# Mutating a helical minibinder against beta-phosphoglucomutase

The surface covered by this binder, on beta-phosphoglucomutase from Hexamitinae, spanned several helices and their neighbouring loops. It mixed aromatic and aliphatic side chains with acidic and basic ones.

Target sequence: MTSKFQEIMKDKKAIVFDFDGTLIDSLNAWKNVDIAFFTKRNLHYDEHGYFNAIMGMNLQSCAEYTIKTYNLNETPEQIMAEWNASYEQLFCREITFYPKAKDFLNYLKQNKIPFGIATAGPRKIFDLFFSNHSELKDDITFVSCDDVNTNKPDPTVYFECMKRMGFSPDECVVFEDSVTGLQGAVNTGSRVVCALTDQKKREEKIKLAHHYFEDYSELI

The binder was a 66-residue miniprotein with two helices.

Starting sequence: SREELRYDIRHTQRELPRLFVEYEAAEAAVVANGGDKWDRLEAEDIFEKKAFANGMLMILQWDLSQ

In silico complex, binder last:
């Protein structure tokens, strides 16, 4: 245990991680599905225009809009199935842990430090990603914001994860990467660690956290 | 019911309307400040969060439709 990780865990027993942007390098990957969809069809992709136009549409309406706008000879069902398959492939094969993040989880497991995940994403994403990391999956307490019917910065998702692991907020450390998530972590009263997996809003993020790190190798 | 689950998912994922408002404000700042580097980075950050939230919503809607 490095001196940095010893300080982070001083008087603490368990860790709650955010998922996307904290453990897995997924935040930029979603737009690649749209890029691939239009590239496959040799269509010009106005990324911001397209995405702004589909705002608030349900999946069926998005497919119908796309067919109409780009004069596609495909059915809504074909397009929706393709999008779902592309998202599944993304999380099964393309998205990875941040450097040394998997090593850090294995370190926690070996040292019997309990950990869980509290995420805005659905359980399906967790299941897809961990289909290639099955040796870790059974040891992870997982809570989605869908499970608690709230969104960050409401702290309920973290509290539920802590409860399922059997720890009070005083016993936990929360790892987060976003301003909204860090504010949610602060709202728990737990110790807050910022994962600076990108440098956007660095000063705001560091100000919200008790500790920060840039690479998981600092903690092993 | 399936219809109730659709309503619950849409209401639970209220993040998208807020992110669209934030994105529009960030883009307005890019224009107002002559394309400043930090304003462009902020706008792209919010856009990426919008895309992420929308992708999550689409996956949930697909699963409920099956």
């Amino acid at each position: 245990m490095t001196s940095k990780f010893q300080e982070i865990m001083k008087d603490k027993k368990a860790i709650v991680f955010d998922f996307d942007g904290t453990l897995i390098d997924s935040l930029n990957a979603w737009k690649n599905v749209d890029i691939a969809f239009f590239t496959k069809r040799n269509l010009h992709y106005d990324e911001h225009g397209y995405f702004n136009a589909i705002m608030g549409m349900n999946l069926q309406s998005c497919a119908e809009y796309t067919i109409k706008t780009y004069n596609l000879n495909e059915t809504p069902e074909q397009i929706m199935a393709e999008w779902n398959a592309s998202y599944e492939q993304l999380f099964c094969r393309e998205i990875t842990f941040y450097p040394k993040a998997k090593d850090f989880l294995n370190y926690l497991k070996q040292n019997k430090i309990p950990f869980g995940i509290a995420t805005a994403g659905p359980r399906k994403i967790f299941d897809l990603f961990f289909s290639n990391h099955s040796e870790l999956k059974d040891d992870i307490t997982f809570v989605s914001c869908d499970d608690v019917n709230t969104n960050k910065p409401d702290p309920t998702v973290y509290f539920e994860c802590m409860k399922r692991m059997g720890f009070s907020p005083d016993e936990c450390v929360v790892f987060e990467d976003s301003v909204t998530g860090l504010q949610g972590a602060v709202n728990t009263g737990s110790r807050v660690v910022c994962a600076l997996t990108d440098q956007k809003k660095r000063e705001e993020k560091i100000k919200l956290a008790h500790h920060y790190f840039e690479d998981y190798s600092e903690l092993i | 019911s399936r219809e109730e689950l659709r309503y619950d998912i849409r209401h639970t994922q209220r993040e998208l309307p807020r992110l669209f408002v934030e994105y529009e404000a960030a883009e307005a700042a890019v224009v107002a400040n002559g394309g400043d580097k930090w304003d462009r980075l902020e706008a792209e950050d919010i856009f990426e969060k919008k895309a992420f939230a929308n992708g999550m919503l689409m996956i949930l809607q697909w699963d409920l439709s099956q």

All structures and binding effects here were model predictions, and experiments might show something different. Each candidate was made from the working design, meaning the best so far, and compared with it.

## Arginine 10 to glutamine, tryptophan 62 to lysine

With arginine 10 changed to glutamine and tryptophan 62 to lysine, the candidate underperformed the starting design in predicted binding. Helix 1 lost a positive charge, and helix 2 traded a large aromatic ring for a flexible cation. Neither design could be placed reliably on the target, so contacts offered no explanation.

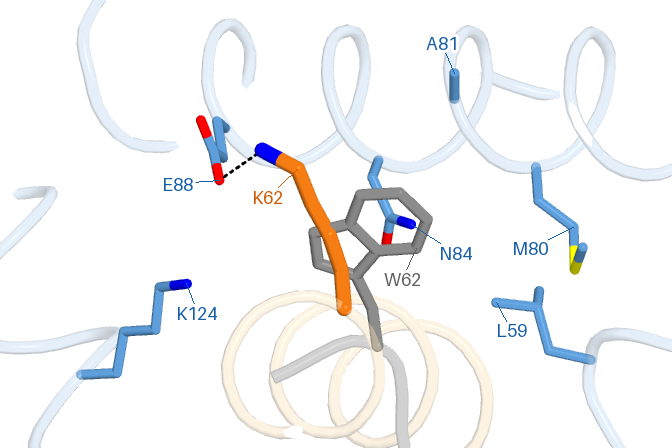
Tryptophan 62 to lysine, with the old side chain gray, the new one orange, and target residues including Leu59, Met80 and Asn84 blue. In every panel, a dashed line is a polar contact in that particular model; the text counts only contacts that most of the models share.

## Phenylalanine 20 to methionine, glutamine 61 to arginine

Mutating phenylalanine 20 to methionine and glutamine 61 to arginine destabilized the modelled complex. The pair removed a ring from helix 1 and added a charge to helix 2, but without a dependable pose the cause stayed unclear.

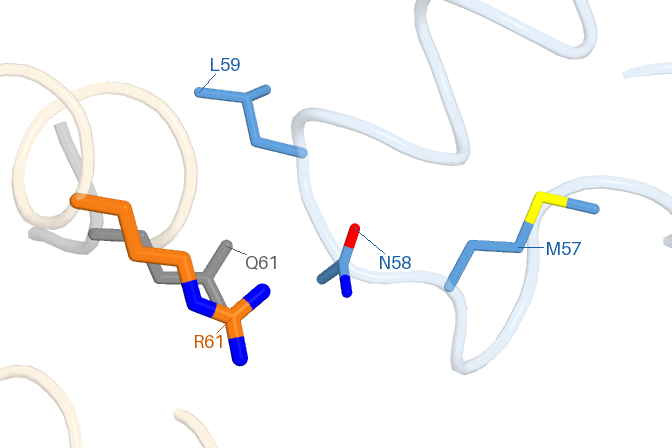
Glutamine 61 to arginine, with target Met57, Asn58 and Leu59.

## Tryptophan 62 to valine, aspartate 63 to glutamate

Predicted affinity declined with tryptophan 62 to valine and aspartate 63 to glutamate, both near the end of helix 2. The binding mode remained uncertain. Both candidates lacking the tryptophan had now fared worse, hinting that its bulk mattered, though neither isolated it.

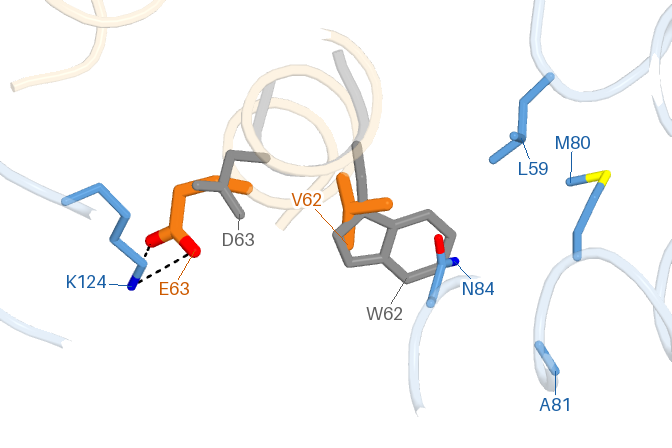
Tryptophan 62 to valine and aspartate 63 to glutamate, with target Leu59, Met80 and Lys124.

## Tyrosine 23 to valine, glutamate 44 to lysine

After tyrosine 23 to valine and glutamate 44 to lysine, the complex was expected to form less readily. Valine's modest helix propensity in helix 1 or the charge reversal on helix 2 might have contributed, but no trustworthy contacts supported either reading.

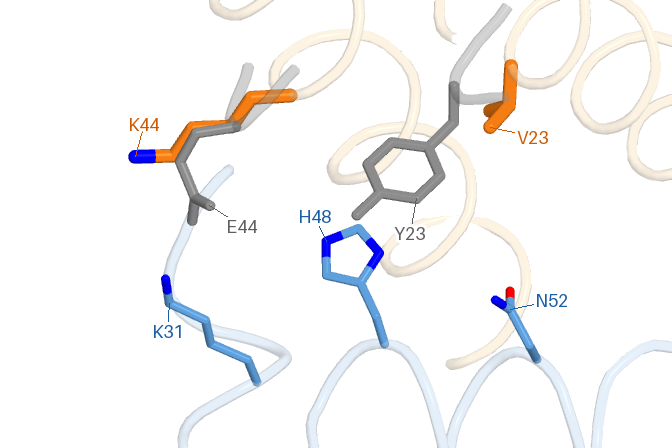
Glutamate 44 to lysine and tyrosine 23 to valine, with target Lys31, His48 and Asn52.

## Aspartate 45 to glutamate, isoleucine 59 to valine

The candidate carrying aspartate 45 to glutamate and isoleucine 59 to valine roughly paralleled the working design in computed binding. Both helix 2 mutations were conservative, lengthening an acid and trimming a hydrophobe. The pose stayed unresolved, and neither was kept.

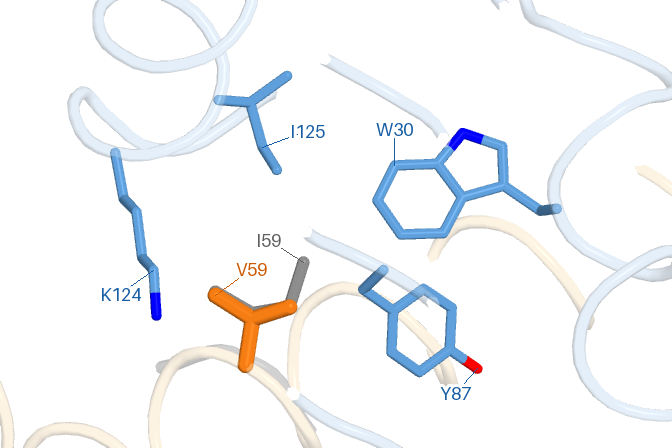
Isoleucine 59 to valine, with target Trp30, Tyr87 and Ile125.

## Phenylalanine 20 to histidine, leucine 60 to tyrosine

Changing phenylalanine 20 to histidine and leucine 60 to tyrosine left the complex's predicted stability about unchanged. This candidate did adopt a credible pose. His20 on helix 1 hydrogen-bonded to target Asn52 and lay against Met55, while Tyr60 on helix 2 met target Pro122. These contacts brought no evident advantage, and the starting design stayed.

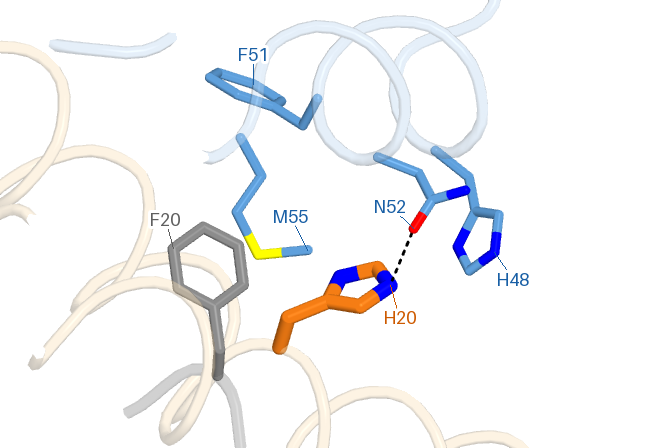
Phenylalanine 20 to histidine, with target Phe51, Asn52 and Met55.

## Tryptophan 38 to aspartate

Predicted affinity showed no real departure from the working design with tryptophan 38 to aspartate. Replacing a bulky ring with a small acid early in helix 2 gave no reliable placement, and the mutation was set aside.

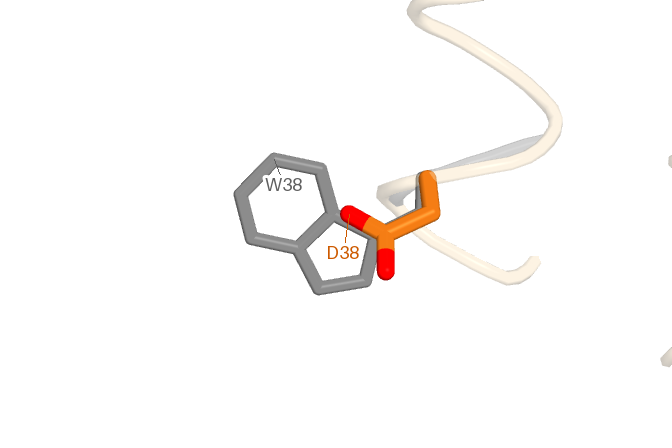
Tryptophan 38 to aspartate, with the old binder laid onto the new pose and no target residue close enough to draw.

## Methionine 56 to leucine

With methionine 56 mutated to leucine, the complex was expected to form about as readily. Leucine preserved the hydrophobic character of this helix 2 position, which may explain the tolerance, although the pose remained uncertain. Methionine was retained.

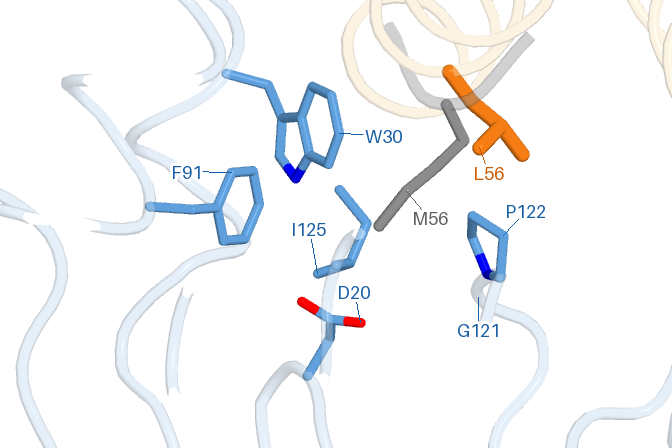
Methionine 56 to leucine, with target Trp30, Phe91 and Ile125.

## Glutamate 42 to lysine

The glutamate 42 to lysine candidate underperformed the working design in predicted binding. This charge reversal on helix 2 came alone, but there were no dependable contacts to explain its cost. The starting sequence remained the working design.

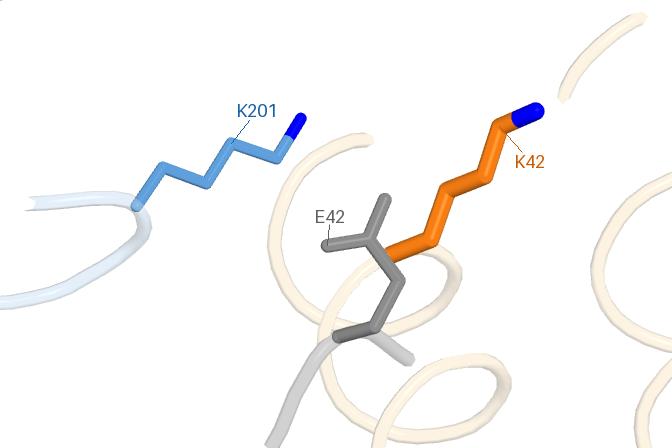
Glutamate 42 to lysine, with target Lys201.

## Tyrosine 7 to arginine, alanine 51 to isoleucine

Together, tyrosine 7 to arginine and alanine 51 to isoleucine greatly stabilized the modelled complex, and both entered the working design. The binder now had a defined pose. Arg7 on helix 1 formed a salt bridge with target Asp147, and Ile51 on helix 2 nestled against target Trp30, Lys31 and Phe51.

Isoleucine offered much more nonpolar surface than alanine and plausibly anchored the helix against those rings. Its contribution could not be separated from the arginine's, however.

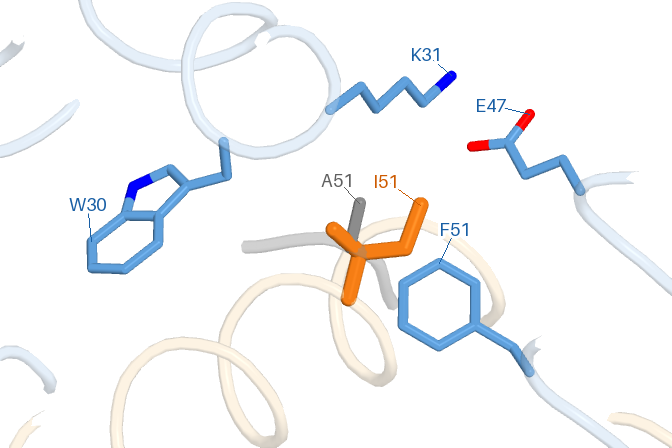
Alanine 51 to isoleucine, with target Trp30, Lys31, Glu47 and Phe51.

## Tryptophan 62 to histidine

Computed affinity declined with tryptophan 62 to histidine. On helix 2, the tryptophan had covered target Leu59, Met80, Ala81 and Asn84, whereas histidine reached only Leu59 and Met80. The binder also shifted, gaining hydrogen bonds to the target backbone through Asp8 and His11 but losing its Arg7 salt bridge.

The smaller, more polar ring probably filled this patch less well, consistent with the earlier lysine and valine candidates. Tryptophan stayed.

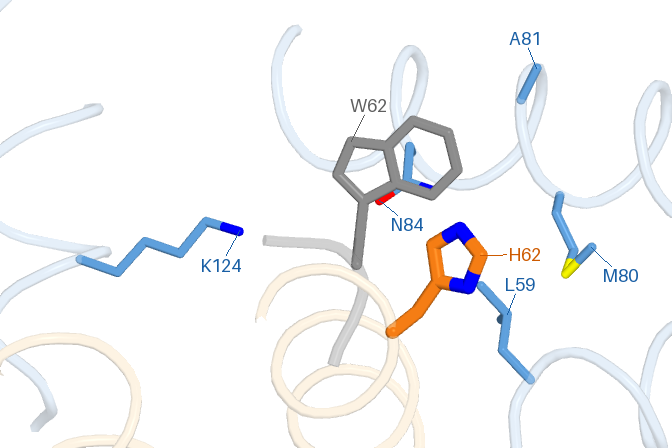
Tryptophan 62 to histidine, with target Leu59, Met80, Ala81 and Asn84.

## Lysine 50 to methionine

After lysine 50 to methionine, the complex was predicted to form more readily, and the mutation was carried forward. The helix 2 lysine had hydrogen-bonded to target Asn52, while methionine instead rested on target Phe51. A flexible nonpolar chain likely suited that ring and avoided the cost of partly desolvating a charge. The pose moved too, bringing binder Asp8 from target Asp146 to Pro122 and the Arg123 backbone, so the benefit may not have been wholly local.

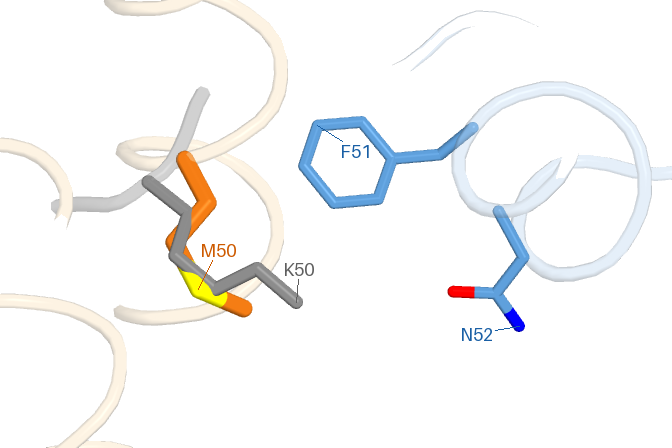
Lysine 50 to methionine, with target Phe51 and Asn52.

## Glutamate 48 to glycine

The glutamate 48 to glycine candidate outperformed the working design in predicted binding and replaced it. This helix 2 glutamate had formed a salt bridge with target Lys31 but also sat near the like charge of target Glu47. Glycine only grazed target Trp30 and Lys31, and binder Ile51 exchanged contact with Glu47 for Lys31. Relief of repulsion or crowding may have outweighed both the lost salt bridge and glycine's usual cost in a helix.

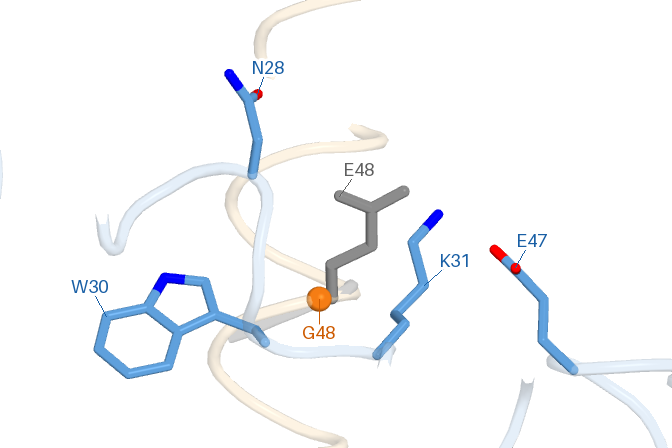
Glutamate 48 to glycine, with target Trp30, Lys31 and Glu47.

## Aspartate 8 to histidine, lysine 49 to alanine

Mutating aspartate 8 to histidine and lysine 49 to alanine strongly destabilized the predicted complex, and both were dropped. On helix 1, Asp8 had brushed target Pro122, Arg123 and Lys124, whereas histidine lay against Asp146. On helix 2, Lys49 had leaned on target Trp30, and alanine kept no steady contact.

The binder shifted, drawing its His11 from target Ala120, Gly121 and Pro122 toward Thr150 and Asn151. Losing an acid near basic residues, losing the lysine's cover over the tryptophan, or both could have been responsible.

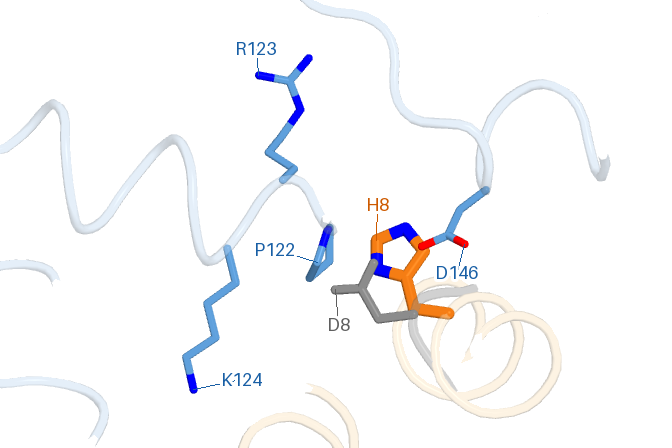
Aspartate 8 to histidine, with target Pro122, Arg123, Lys124 and Asp146.

## Histidine 11 to valine, asparagine 54 to tyrosine

Predicted affinity fell steeply with histidine 11 to valine and asparagine 54 to tyrosine, so the working design stood. His11 on helix 1 had touched target Gly121 and Pro122 and hydrogen-bonded to Asp146 and the Ala120 backbone. Valine merely contacted Asp146.

On helix 2, tyrosine kept the asparagine's contact with target Phe51, reached Ile54 and hydrogen-bonded to the Ile54 and Met57 backbone. Yet the pose changed, separating binder Arg14 from target Asp146 and binder Phe20 from target Phe51. Either lost polar anchoring or the tyrosine's bulk might have displaced the binder.

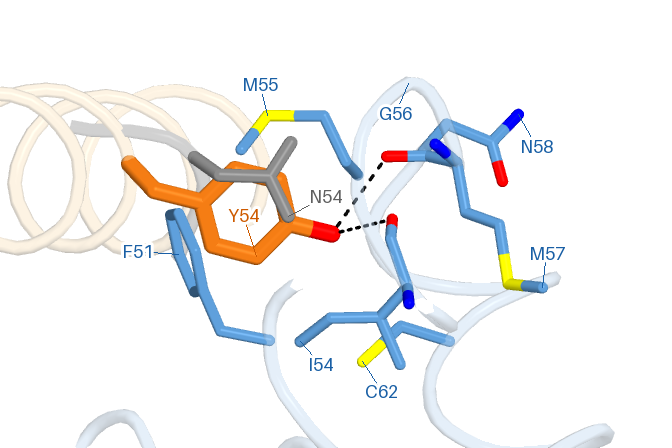
Asparagine 54 to tyrosine, with target Phe51, Ile54, Met55 and Met57.

## Tryptophan 38 to aspartate, aspartate 63 to arginine

With tryptophan 38 to aspartate and aspartate 63 to arginine, the complex was expected to form more readily, and both were kept. Trp38 had lain against target Gln199 and Lys200. Aspartate contacted Lys200 and Lys201 and hydrogen-bonded to the latter's backbone, while binder Asp39 gained a salt bridge with Lys201.

At the other end of helix 2, position 63 switched its salt bridge from target Lys124 to Glu88, and binder Trp62 gained contact with target Asn84. Binder His11 lost its hold on target Ala120 and Gly121. Better charge matching at the helix ends was a plausible explanation. Asp38 alone had been neutral, but in the poorly placed starting design, so neither mutation could take sole credit.

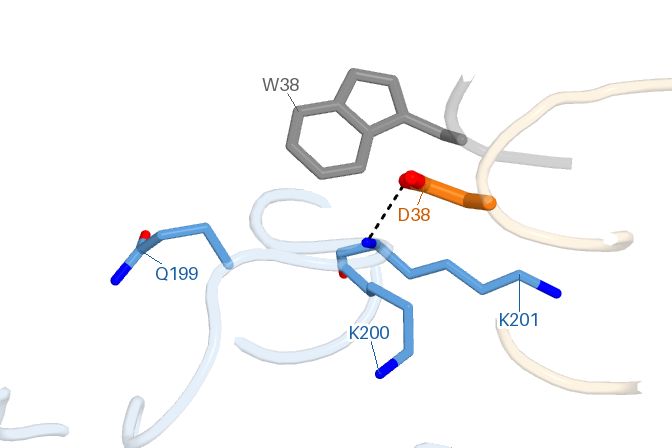
Tryptophan 38 to aspartate, with target Gln199, Lys200 and Lys201.

## The resulting design and the target's preferences

That candidate was the best overall, with a confidently modelled interface and far better predicted binding than the start. It carried Arg7, Asp38, Gly48, Met50, Ile51 and Arg63.

Final sequence: SREELRRDIRHTQRELPRLFVEYEAAEAAVVANGGDKDDRLEAEDIFGKMIFANGMLMILQWRLSQ

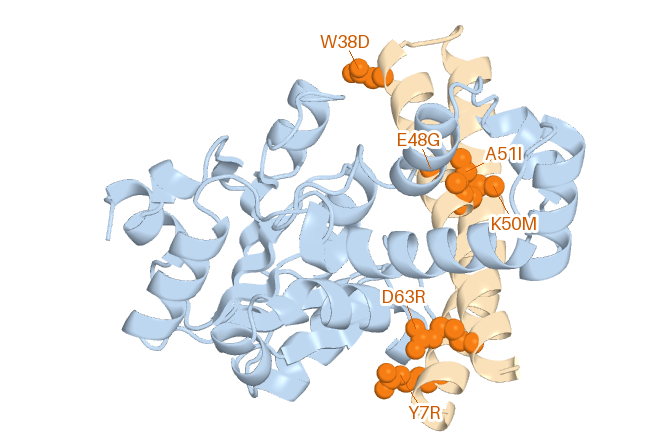
The whole final complex, with the target pale blue, the binder pale orange and side chains that differ from the start as orange spheres.

The predictions favored a hydrophobic face along helix 2, with Met50 and Ile51 against target Phe51 and a large aromatic at binder position 62 over target Leu59, Met80 and Asn84. Binder Phe47, Phe52, Met56, Met58 and Ile59 completed that face. Phe52 lay among target Trp30, Tyr87 and Phe91, though it was never varied.

Around this core, they favored an acid at binder position 38 near target Lys200 and Lys201, a base at 63 near target Glu88, and His11 and Arg14 beside target Asp146. These preferences rested on paired mutations or contacts alone. Binder Arg7 was less certain, since it ended near target Arg123 without its salt bridge. At position 48, glycine was preferred to an acid beside target Glu47.

The predictions disfavored shrinking binder Trp62 and, in the starting background, placing lysine at 42. They weighed most heavily against replacing Asp8 together with Lys49, or His11 together with Asn54, where new contacts came with a shifted pose and the loss of established ones.